# Antibody Fv design against Janthinobacterium Immunity protein 22

The target is Immunity protein 22 from Janthinobacterium.

Target sequence: MGAYGVDGAGRAAKDGEAVSVSDSVPIVHVFVCSGRFASREALQAYLAPTYTEDGDEVPSPFFLETGLTCYEPACFESAMLASPAPLAQLLDGVSYGDSWLAQACADAAAQGVLADTCVCVFAPNQLAHPQRSSLYYVGSYAYAGG

Starting Fv, numbered sequentially along each chain: VH: QVQLQESGPGLVAPSQSLSITCTVSGFSLTSYGMNWVRQPPGKGLEWLGMIQVVGTTSYNSALKSRLSISKDNSKSQVFLKMNSLHTDDTARYYCARQDYNDLEYWGQGTTLTVSS VL: DIVLTQSPASLSASVGETVTITCRASGNAYDRLAWYQQKQGKSPQLLVYSASYLADGVPSRFSGSGSGTQYSLKINSLQPEDFGSYYCQHSGYNSYTFGGGTKLEIK

A model of the two together, with the target as the first chain:
């Protein structure tokens, strides 16, 4: 069962739809890149919505790419390093890491990831199609709160 | 409105070096990574390498010792250099803009012939 | 690096037929698999990205599927403009790789 695909209820994600991966467990979505953002401000401009003078929300590029249906900024965790490193170094101290980080690092290592930037998107944020991100999508992982 | 155009020498002798320029318009090289791909006559596509927004590069491992990619953001140009040319390097050379993880915009390509 | 093996290398078909082209990856491609069409004398054009999503403007008779190491491009009800070459491509972290291509010719 893939993190984006069929969950324990036997349903599969469809194009362009917001999809709950599982009603029974929260999911973190993990993204990396290297050489993409020159500053933390550039990363935040990619991730965070902006607002018009009338107060209307303008979705970020990340929202539009991944189909984000809810924006809870306290549940985004990101890291930037001066030079590329293995995912474990980027995610040192990441929330709930004991329950999911080992698998994420194994997946990243299998793909040859050395990254200077990582973005982790925790519940209640939901992504309809994380693989459409222009960041490198490592995977989606169930995690155990607290 | 997005345009990419490759230019190069056309004909080069073996053992010499290649330099091809990709000139872009309609977007900024500070916003998109760029890739080089070649295609020998009658054969398939071969990825050569990429240059990321901040200037880091990656190359096809089989060709890495002979390749160098660089860019000049202010001139909207990306450069491909290849040393120690062989007749097998005869191909059409493309530059392509990376959109997301894919190559959505391609130039027309420029033909390089390596012949004595 | 991931090696992609396309089959068949060439294929003859008539207008109106349905064809399937396959792409096998030497290791898990994690759905980072795109399909490109290249018509004679033209630059490649993106058809499918992320294994199964159609690029803008691509007719719905094209569909991509697969996961892991096995991927397919299906073309329903071939049209005259569909003849040409097709390439799969893996977008790895530091390296892109193309399959060897499939030439689709009119029967």
């Amino acid at each position: 069962m893939g993190a984006y695909g069929v969950d324990g209820a036997g349903r599969a994600a469809k194009d362009g739809e917001a999809v709950s991966v599982s009603d029974s467990v929260p999911i973190v979505h993990v993204f990396v890149c290297s050489g993409r953002f020159a500053s933390r401000e550039a990363l935040q401009a990619y991730l965070a919505p902006t607002y018009t003078e009338d107060g209307d929300e303008v979705p970020s590029p990340f929202f539009l790419e991944t189909g984000l249906t809810c924006y809870e900024p306290a549940c985004f965790e990101s890291a930037m390093l001066a030079s590329p490193a293995p995912l474990a170094q980027l995610l040192d101290g990441v929330s709930y890491g004991d329950s999911w980080l080992a698998q994420a690092c194994a997946d990243a290592a299998a793909q040859g990831v050395l990254a200077d930037t990582c973005v982790c998107v925790f519940a209640p944020n939901q992504l309809a199609h994380p693989q459409r991100s222009s960041l490198y999508y490592v995977g989606s992982y169930a995690y155990a709160g607290g | 409105q997005v345009q990419l155009q490759e230019s190069g020498p056309g004909l080069v002798a073996p053992s010499q070096s290649l330099s091809i320029t990709c000139t872009v318009s309609g977007f900024s090289l500070t916003s998109y990574g760029m890739n080089w791909v070649r295609q020998p006559p009658g054969k398939g596509l071969e990825w050569l390498g990429m240059i990321q927004v901040v200037g880091t590069t990656s190359y096809n491992s089989a060709l890495k010792s002979r390749l160098s990619i660089s860019k000049d953001n202010s001139k909207s140009q990306v450069f491909l250099k290849m040393n120690s040319l062989h007749t097998d390097d005869t191909a059409r050379y493309y530059c392509a803009r990376q959109d997301y993880n894919d190559l959505e915009y391609w130039g027309q390509g420029t033909t390089l012939t390596v012949s004595s | 690096d991931i090696v992609l093996t396309q089959s068949p290398a060439s294929l003859s078909a008539s207008v109106g037929e349905t064809v399937t082209i396959t792409c096998r990856a030497s290791g898990n491609a994690y759905d980072r698999l795109a399909w490109y069409q290249q018509k004679q004398g033209k630059s490649p054009q993106l058809l499918v990205y992320s294994a199964s999503y159609l690029a803008d403007g691509v007719p719905s008779r094209f569909s991509g599927s697969g996961s892991g190491t096995q991927y397919s491009l299906k073309i329903n009800s071939l049209q005259p403009e569909d003849f040409g070459s097709y390439y799969c491509q893996h977008s790895g972290y530091n390296s892109y790789t193309f399959g060897g291509g499939t030439k689709l010719e009119i029967k």

Every structure here is predicted, and every statement about binding is inferred from those models rather than measured.

## Light-chain Tyr93Glu

Light-chain Tyr93, in CDR-L3, lies against target Val32, Cys33, Val113, Leu114, Ala115 and Tyr136, and hydrogen-bonds to the backbone of Ser34 and Leu114. The Tyr93Glu mutant is predicted to bind about as well as the starting design, which remains the baseline.

Glutamate keeps the contact with target Tyr136 and hydrogen-bonds to Ser34, while the pose shifts and light-chain Arg32 loses its hydrogen bonds. The contacts do not explain why these losses cost so little.

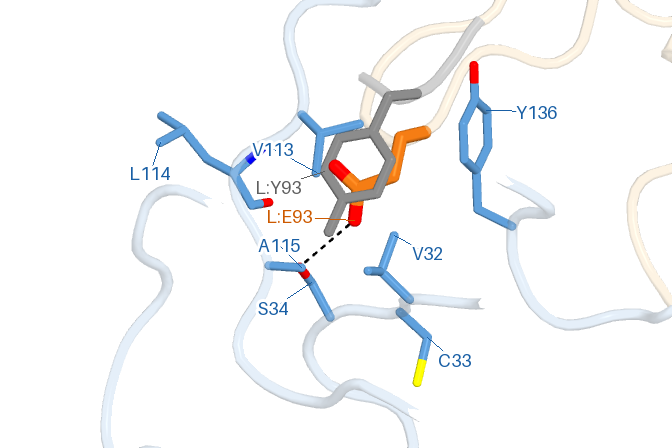
Light-chain Tyr93Glu, with the old side chain gray, the new one orange, and target residues including Val32, Ser34, Leu114 and Tyr136 blue. Here and below, any dashes link polar atoms that lie close in one sampled model; the text follows the consensus of the predictions, so the two can differ.

## Light-chain Ser91Asn and Tyr93Lys

Light-chain Ser91 only grazes target Tyr136, while its neighbor Tyr93 covers the largely hydrophobic patch just described. With Ser91Asn and Tyr93Lys together, much of the predicted affinity is lost, and neither is kept.

The mutant has no reliable pose to inspect. Burying a lysine charge could be costly, but glutamate is tolerated here, and the asparagine may share the blame.

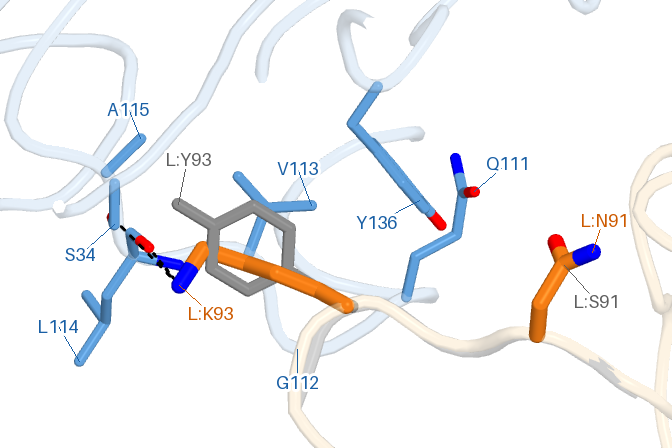
Light-chain Ser91Asn and Tyr93Lys, with target Ser34, Val113, Leu114 and Tyr136.

## Heavy-chain Gln98Met and Glu104Ala

Neither heavy-chain Gln98 nor Glu104, both in CDR-H3, makes a lasting contact with the target. In silico, Gln98Met with Glu104Ala should leave affinity about where it is, so the baseline stands. The pose moves, but the replacements do not engage the target either, which probably accounts for the indifference.

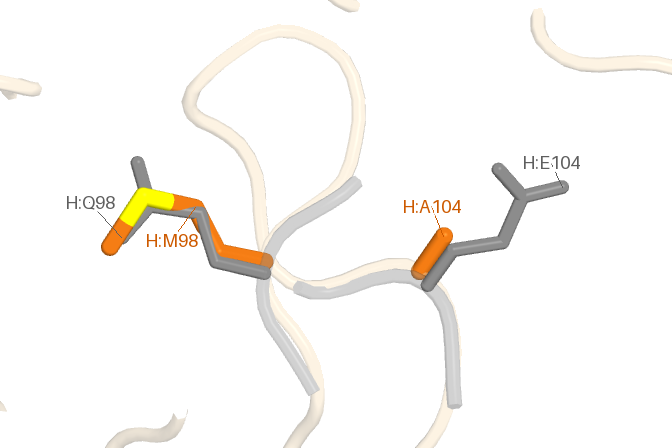
Heavy-chain Gln98Met and Glu104Ala, with no target residue near enough to draw.

## Light-chain Tyr53Gln

Next is Tyr53Gln in light-chain CDR-L2, where the ring rests on target Gln131 and Arg132. The prediction is no real effect on binding, and tyrosine stays. In the shifted pose glutamine finds no consistent partner, suggesting that the ring's packing contributes little.

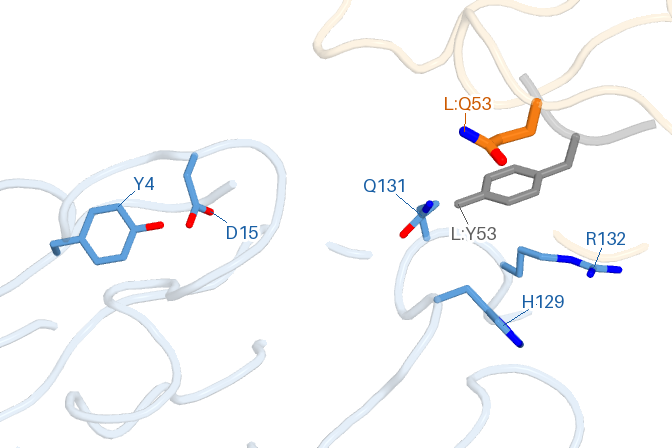
Light-chain Tyr53Gln, with target His129, Gln131 and Arg132.

## Heavy-chain Gln52Leu

Heavy-chain Gln52, in CDR-H2, just brushes target Ser34 and Gly35. Set against the baseline, the Gln52Leu mutant is modelled as an equivalent binder and is not carried forward.

Leucine is just as peripheral, which may be why its different chemistry goes unnoticed. Two hydrogen bonds to the target backbone disappear without evident cost, from light-chain Arg32 to Tyr137 and from light-chain Tyr93 to Ser34.

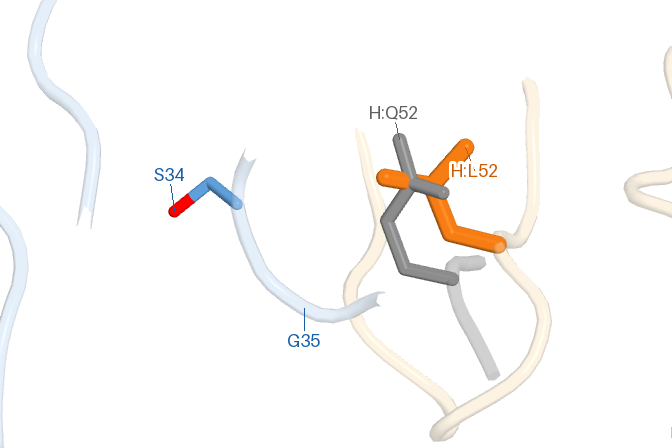
Heavy-chain Gln52Leu, with target Ser34 and Gly35.

## Heavy-chain Tyr100Asp and light-chain Tyr93Gln

Heavy-chain Tyr100, in CDR-H3, leans on target Glu65 and Ser134, and light-chain Tyr93 occupies the hydrophobic patch. With Tyr100Asp and Tyr93Gln, computed affinity is neither gained nor lost, and the baseline holds.

The aspartate still touches target Ser134 but brings a like charge near Glu65. The glutamine meets target Val32 and Tyr136 and hydrogen-bonds to Ser34 and the Leu114 backbone, plausibly making up for some of the lost ring.

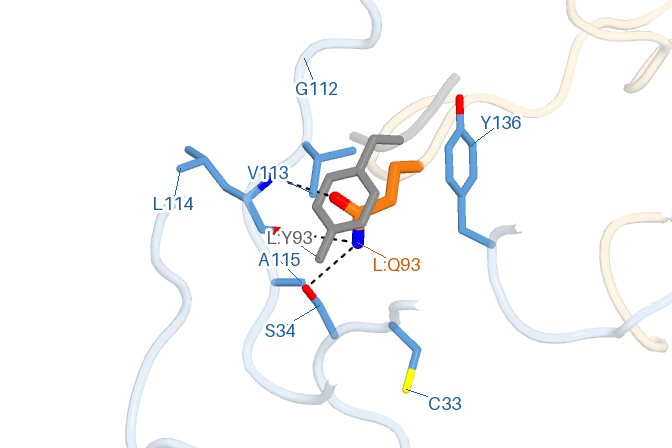
Light-chain Tyr93Gln, with target Ser34, Val113, Leu114 and Tyr136.

## Heavy-chain Gln52Thr and light-chain Arg32Leu

Heavy-chain Gln52 is marginal, whereas light-chain Arg32, in CDR-L1, lies along target Tyr136 and hydrogen-bonds both to it and to the Tyr137 backbone. By computation, Gln52Thr with Arg32Leu should lower affinity sharply, and the pair is dropped.

No trustworthy pose emerges. I suspect the leucine, whose side chain cannot donate hydrogen bonds, but other mutants lose those bonds harmlessly and the threonine is never tested alone.

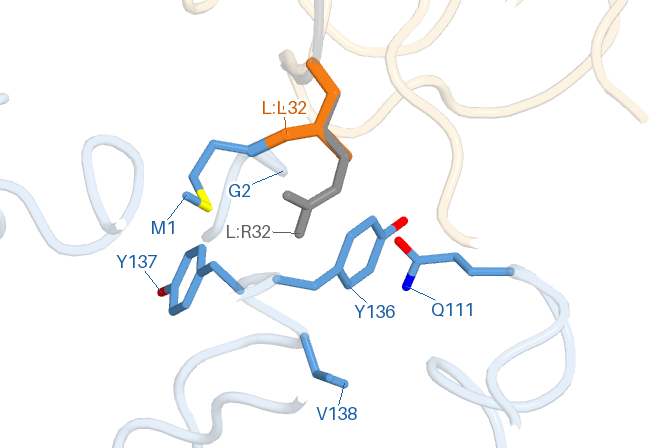
Light-chain Arg32Leu, with target Gln111, Tyr136 and Tyr137.

## Light-chain Tyr53Asp and Tyr93Trp

Here two light-chain tyrosines change: Tyr53, resting on target Gln131 and Arg132, becomes aspartate, and Tyr93, on the hydrophobic patch, becomes tryptophan. The prediction is enhanced binding, and this mutant becomes the baseline.

The pose adjusts, and the aspartate forms a salt bridge with target Arg132. The tryptophan retains the patch and the bond to the target's Leu114 backbone, and extends its packing to Ser34 and Gly112. Charge pairing and broader burial are both reasonable explanations, and this mutant cannot separate them.

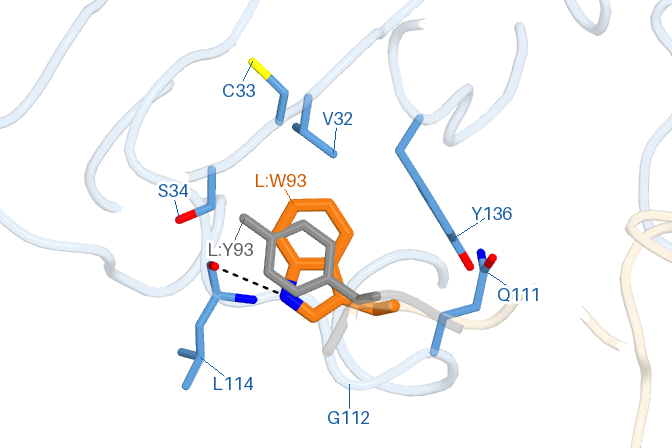
Light-chain Tyr93Trp, with target Val32, Ser34, Gly112, Leu114 and Tyr136.

## Light-chain Asp31Glu and Arg32Trp

Light-chain Asp31 skims target Arg11 and Ala13, and in this baseline light-chain Arg32 simply lies against target Tyr136. The mutant carrying Asp31Glu and Arg32Trp is a weaker predicted binder and is set aside.

In a shifted pose, the glutamate scarcely reaches target Lys14. The tryptophan contacts target Lys14, Tyr136 and Tyr137 and hydrogen-bonds to Gln111 and Tyr136, while heavy-chain Asn101 loses its bond to the target's Ser133 backbone. The bulky ring may push the Fv into a poorer fit, though the richer contacts alone would not suggest a loss.

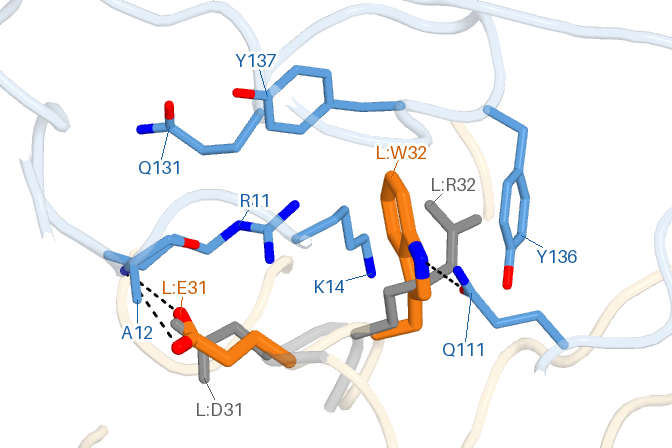
Light-chain Asp31Glu and Arg32Trp, with target Lys14, Gln111, Tyr136 and Tyr137.

## Light-chain Asp31Ser

Light-chain Asp31Ser removes a charge that has only glancing contact with target Arg11 and Ala13. In silico, it should not alter affinity appreciably, and aspartate stays. The pose shifts and serine has no persistent contact, consistent with a position that contributes little.

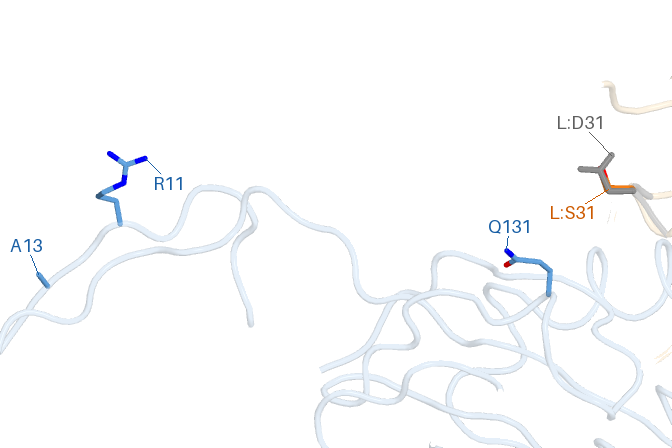
Light-chain Asp31Ser, with target Arg11, Ala13 and Gln131.

## Light-chain Arg32Lys

Now take light-chain Arg32Lys, which swaps one long cation for another against target Tyr136. The predicted result is stronger binding, and lysine joins the baseline.

Lysine keeps that packing and restores the hydrogen bond to the target's Tyr137 backbone. As the pose shifts, light-chain Tyr30 picks up target Ala110, and heavy-chain Asn101 moves its backbone partner from target Ser133 to Leu135. This single change earns the credit, perhaps because a compact amine fits beside the backbone more easily than a broad guanidinium.

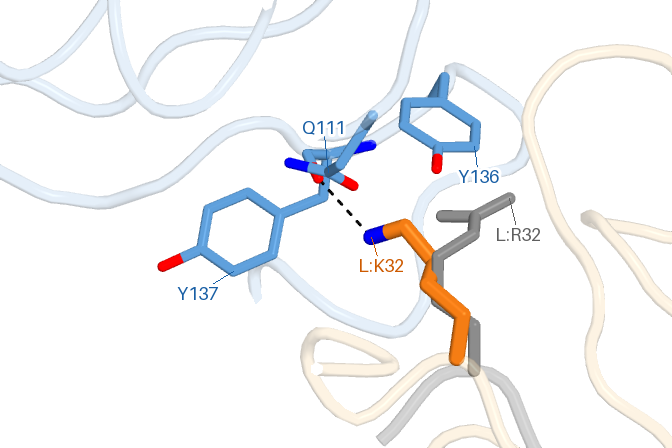
Light-chain Arg32Lys, with target Gln111, Tyr136 and Tyr137.

## Heavy-chain Val53Arg and Tyr100Met

Heavy-chain Val53 makes a main-chain hydrogen bond with target Gly35 and touches Arg36, while heavy-chain Tyr100 now contacts target Glu65, Arg132 and Ser134. After Val53Arg and Tyr100Met, modelled affinity is essentially unchanged, and neither is adopted.

The arginine still touches target Arg36, putting like charges together, and the methionine keeps Glu65 and Ser134. The main-chain bonds to target Gly35 are lost, while heavy-chain Asn101 regains target Ser133, which may partly compensate.

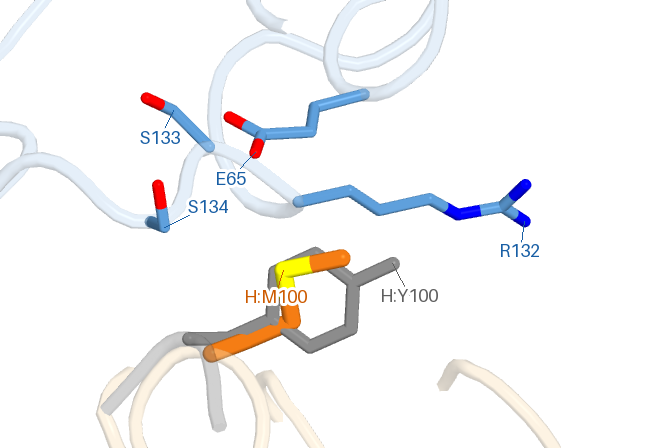
Heavy-chain Tyr100Met, with target Glu65, Arg132, Ser133 and Ser134.

## Heavy-chain Val54Leu and light-chain Trp93Phe

Heavy-chain Val54, in CDR-H2, sits on target Gly35 and shares a main-chain hydrogen bond with it, while light-chain Trp93 covers the hydrophobic patch. By computation, Val54Leu with Trp93Phe should raise affinity, and both enter the baseline.

Leucine keeps the bond and reaches further along the target loop, to Arg36, Phe37 and Ala38. Phenylalanine holds most of the patch, giving up target Gly112 and the bond to Leu114, and heavy-chain Asn101 recovers its bond to the target's Ser133 backbone. Better nonpolar fit is the likely reason, at either site or both.

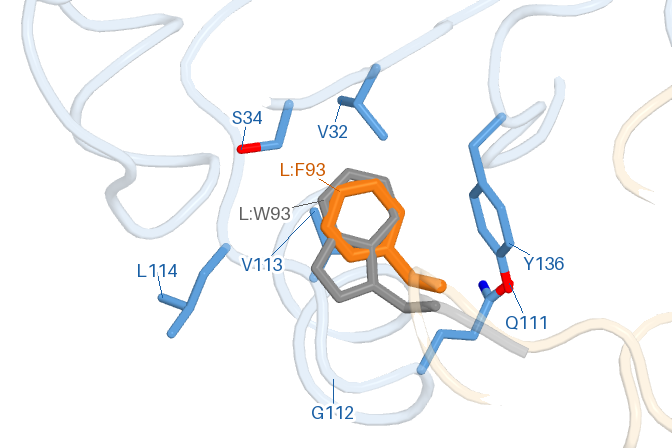
Light-chain Trp93Phe, with target Val32, Ser34, Val113, Leu114 and Tyr136.

## Heavy-chain Leu54Asn and light-chain Phe93Asn

This mutant puts asparagine in place of both heavy-chain Leu54, which spans target Gly35 to Ala38, and light-chain Phe93 on the hydrophobic patch. The prediction is greatly reduced binding, so the baseline is retained.

Heavy-chain Asn54 keeps the main-chain bond but touches only target Gly35. Light-chain Asn93 bonds to the target's Leu114 backbone, yet its packing shrinks to Val113 and Tyr136. An added hydrogen bond apparently cannot repay the loss of nonpolar surface at both sites.

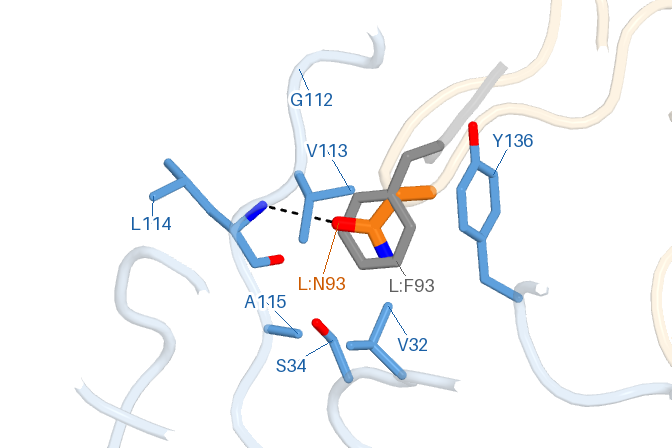
Light-chain Phe93Asn, with target Val32, Val113, Leu114 and Tyr136.

## The resulting design and what the target wants

The best design carries heavy-chain Val54Leu and light-chain Arg32Lys, Tyr53Asp and Tyr93Phe. It is predicted to bind far better than the starting Fv, with a confidently modelled interface.

Final Fv: VH: QVQLQESGPGLVAPSQSLSITCTVSGFSLTSYGMNWVRQPPGKGLEWLGMIQVLGTTSYNSALKSRLSISKDNSKSQVFLKMNSLHTDDTARYYCARQDYNDLEYWGQGTTLTVSS VL: DIVLTQSPASLSASVGETVTITCRASGNAYDKLAWYQQKQGKSPQLLVYSASDLADGVPSRFSGSGSGTQYSLKINSLQPEDFGSYYCQHSGFNSYTFGGGTKLEIK

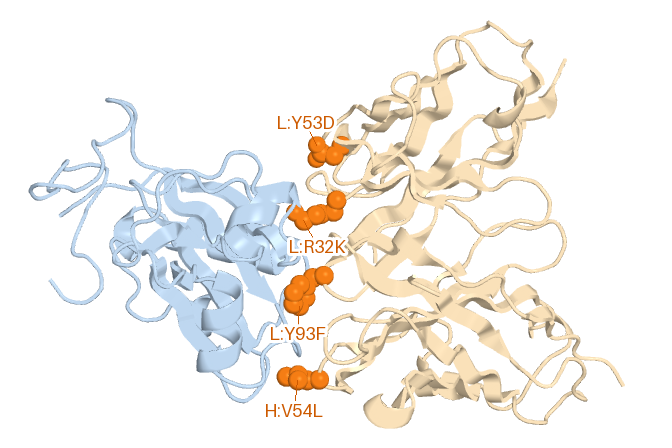
The whole final complex, with the target pale blue, the binder pale orange, and side chains that differ from the start as orange spheres.

The predictions favor nonpolar cover at two sites: an aromatic ring at light-chain 93, against target Val32, Val113, Leu114 and Tyr136, and leucine at heavy-chain 54, along the target's Gly35 to Ala38 loop. They also favor aspartate at light-chain 53, opposite target Arg132. All three preferences come from paired changes, and light-chain 93 accepts glutamate or glutamine in the starting background, so the ring is not indispensable. The cleanest evidence is for lysine at light-chain 32, lying on target Tyr136 and bonding to the Tyr137 backbone.

Around these positions, heavy-chain Gln52, Val53 and Asn101 and light-chain Ser50 hydrogen-bond to the target backbone, while heavy-chain Tyr100 and light-chain Tyr30 and Tyr49 add packing. The changes tried at heavy-chain 98, 100 and 104, and serine at light-chain 31, bring no predicted benefit.

With the same caution about paired changes, the models argue against leucine or tryptophan at light-chain 32, lysine at light-chain 93 together with asparagine at 91, and small polar residues at both nonpolar sites at once.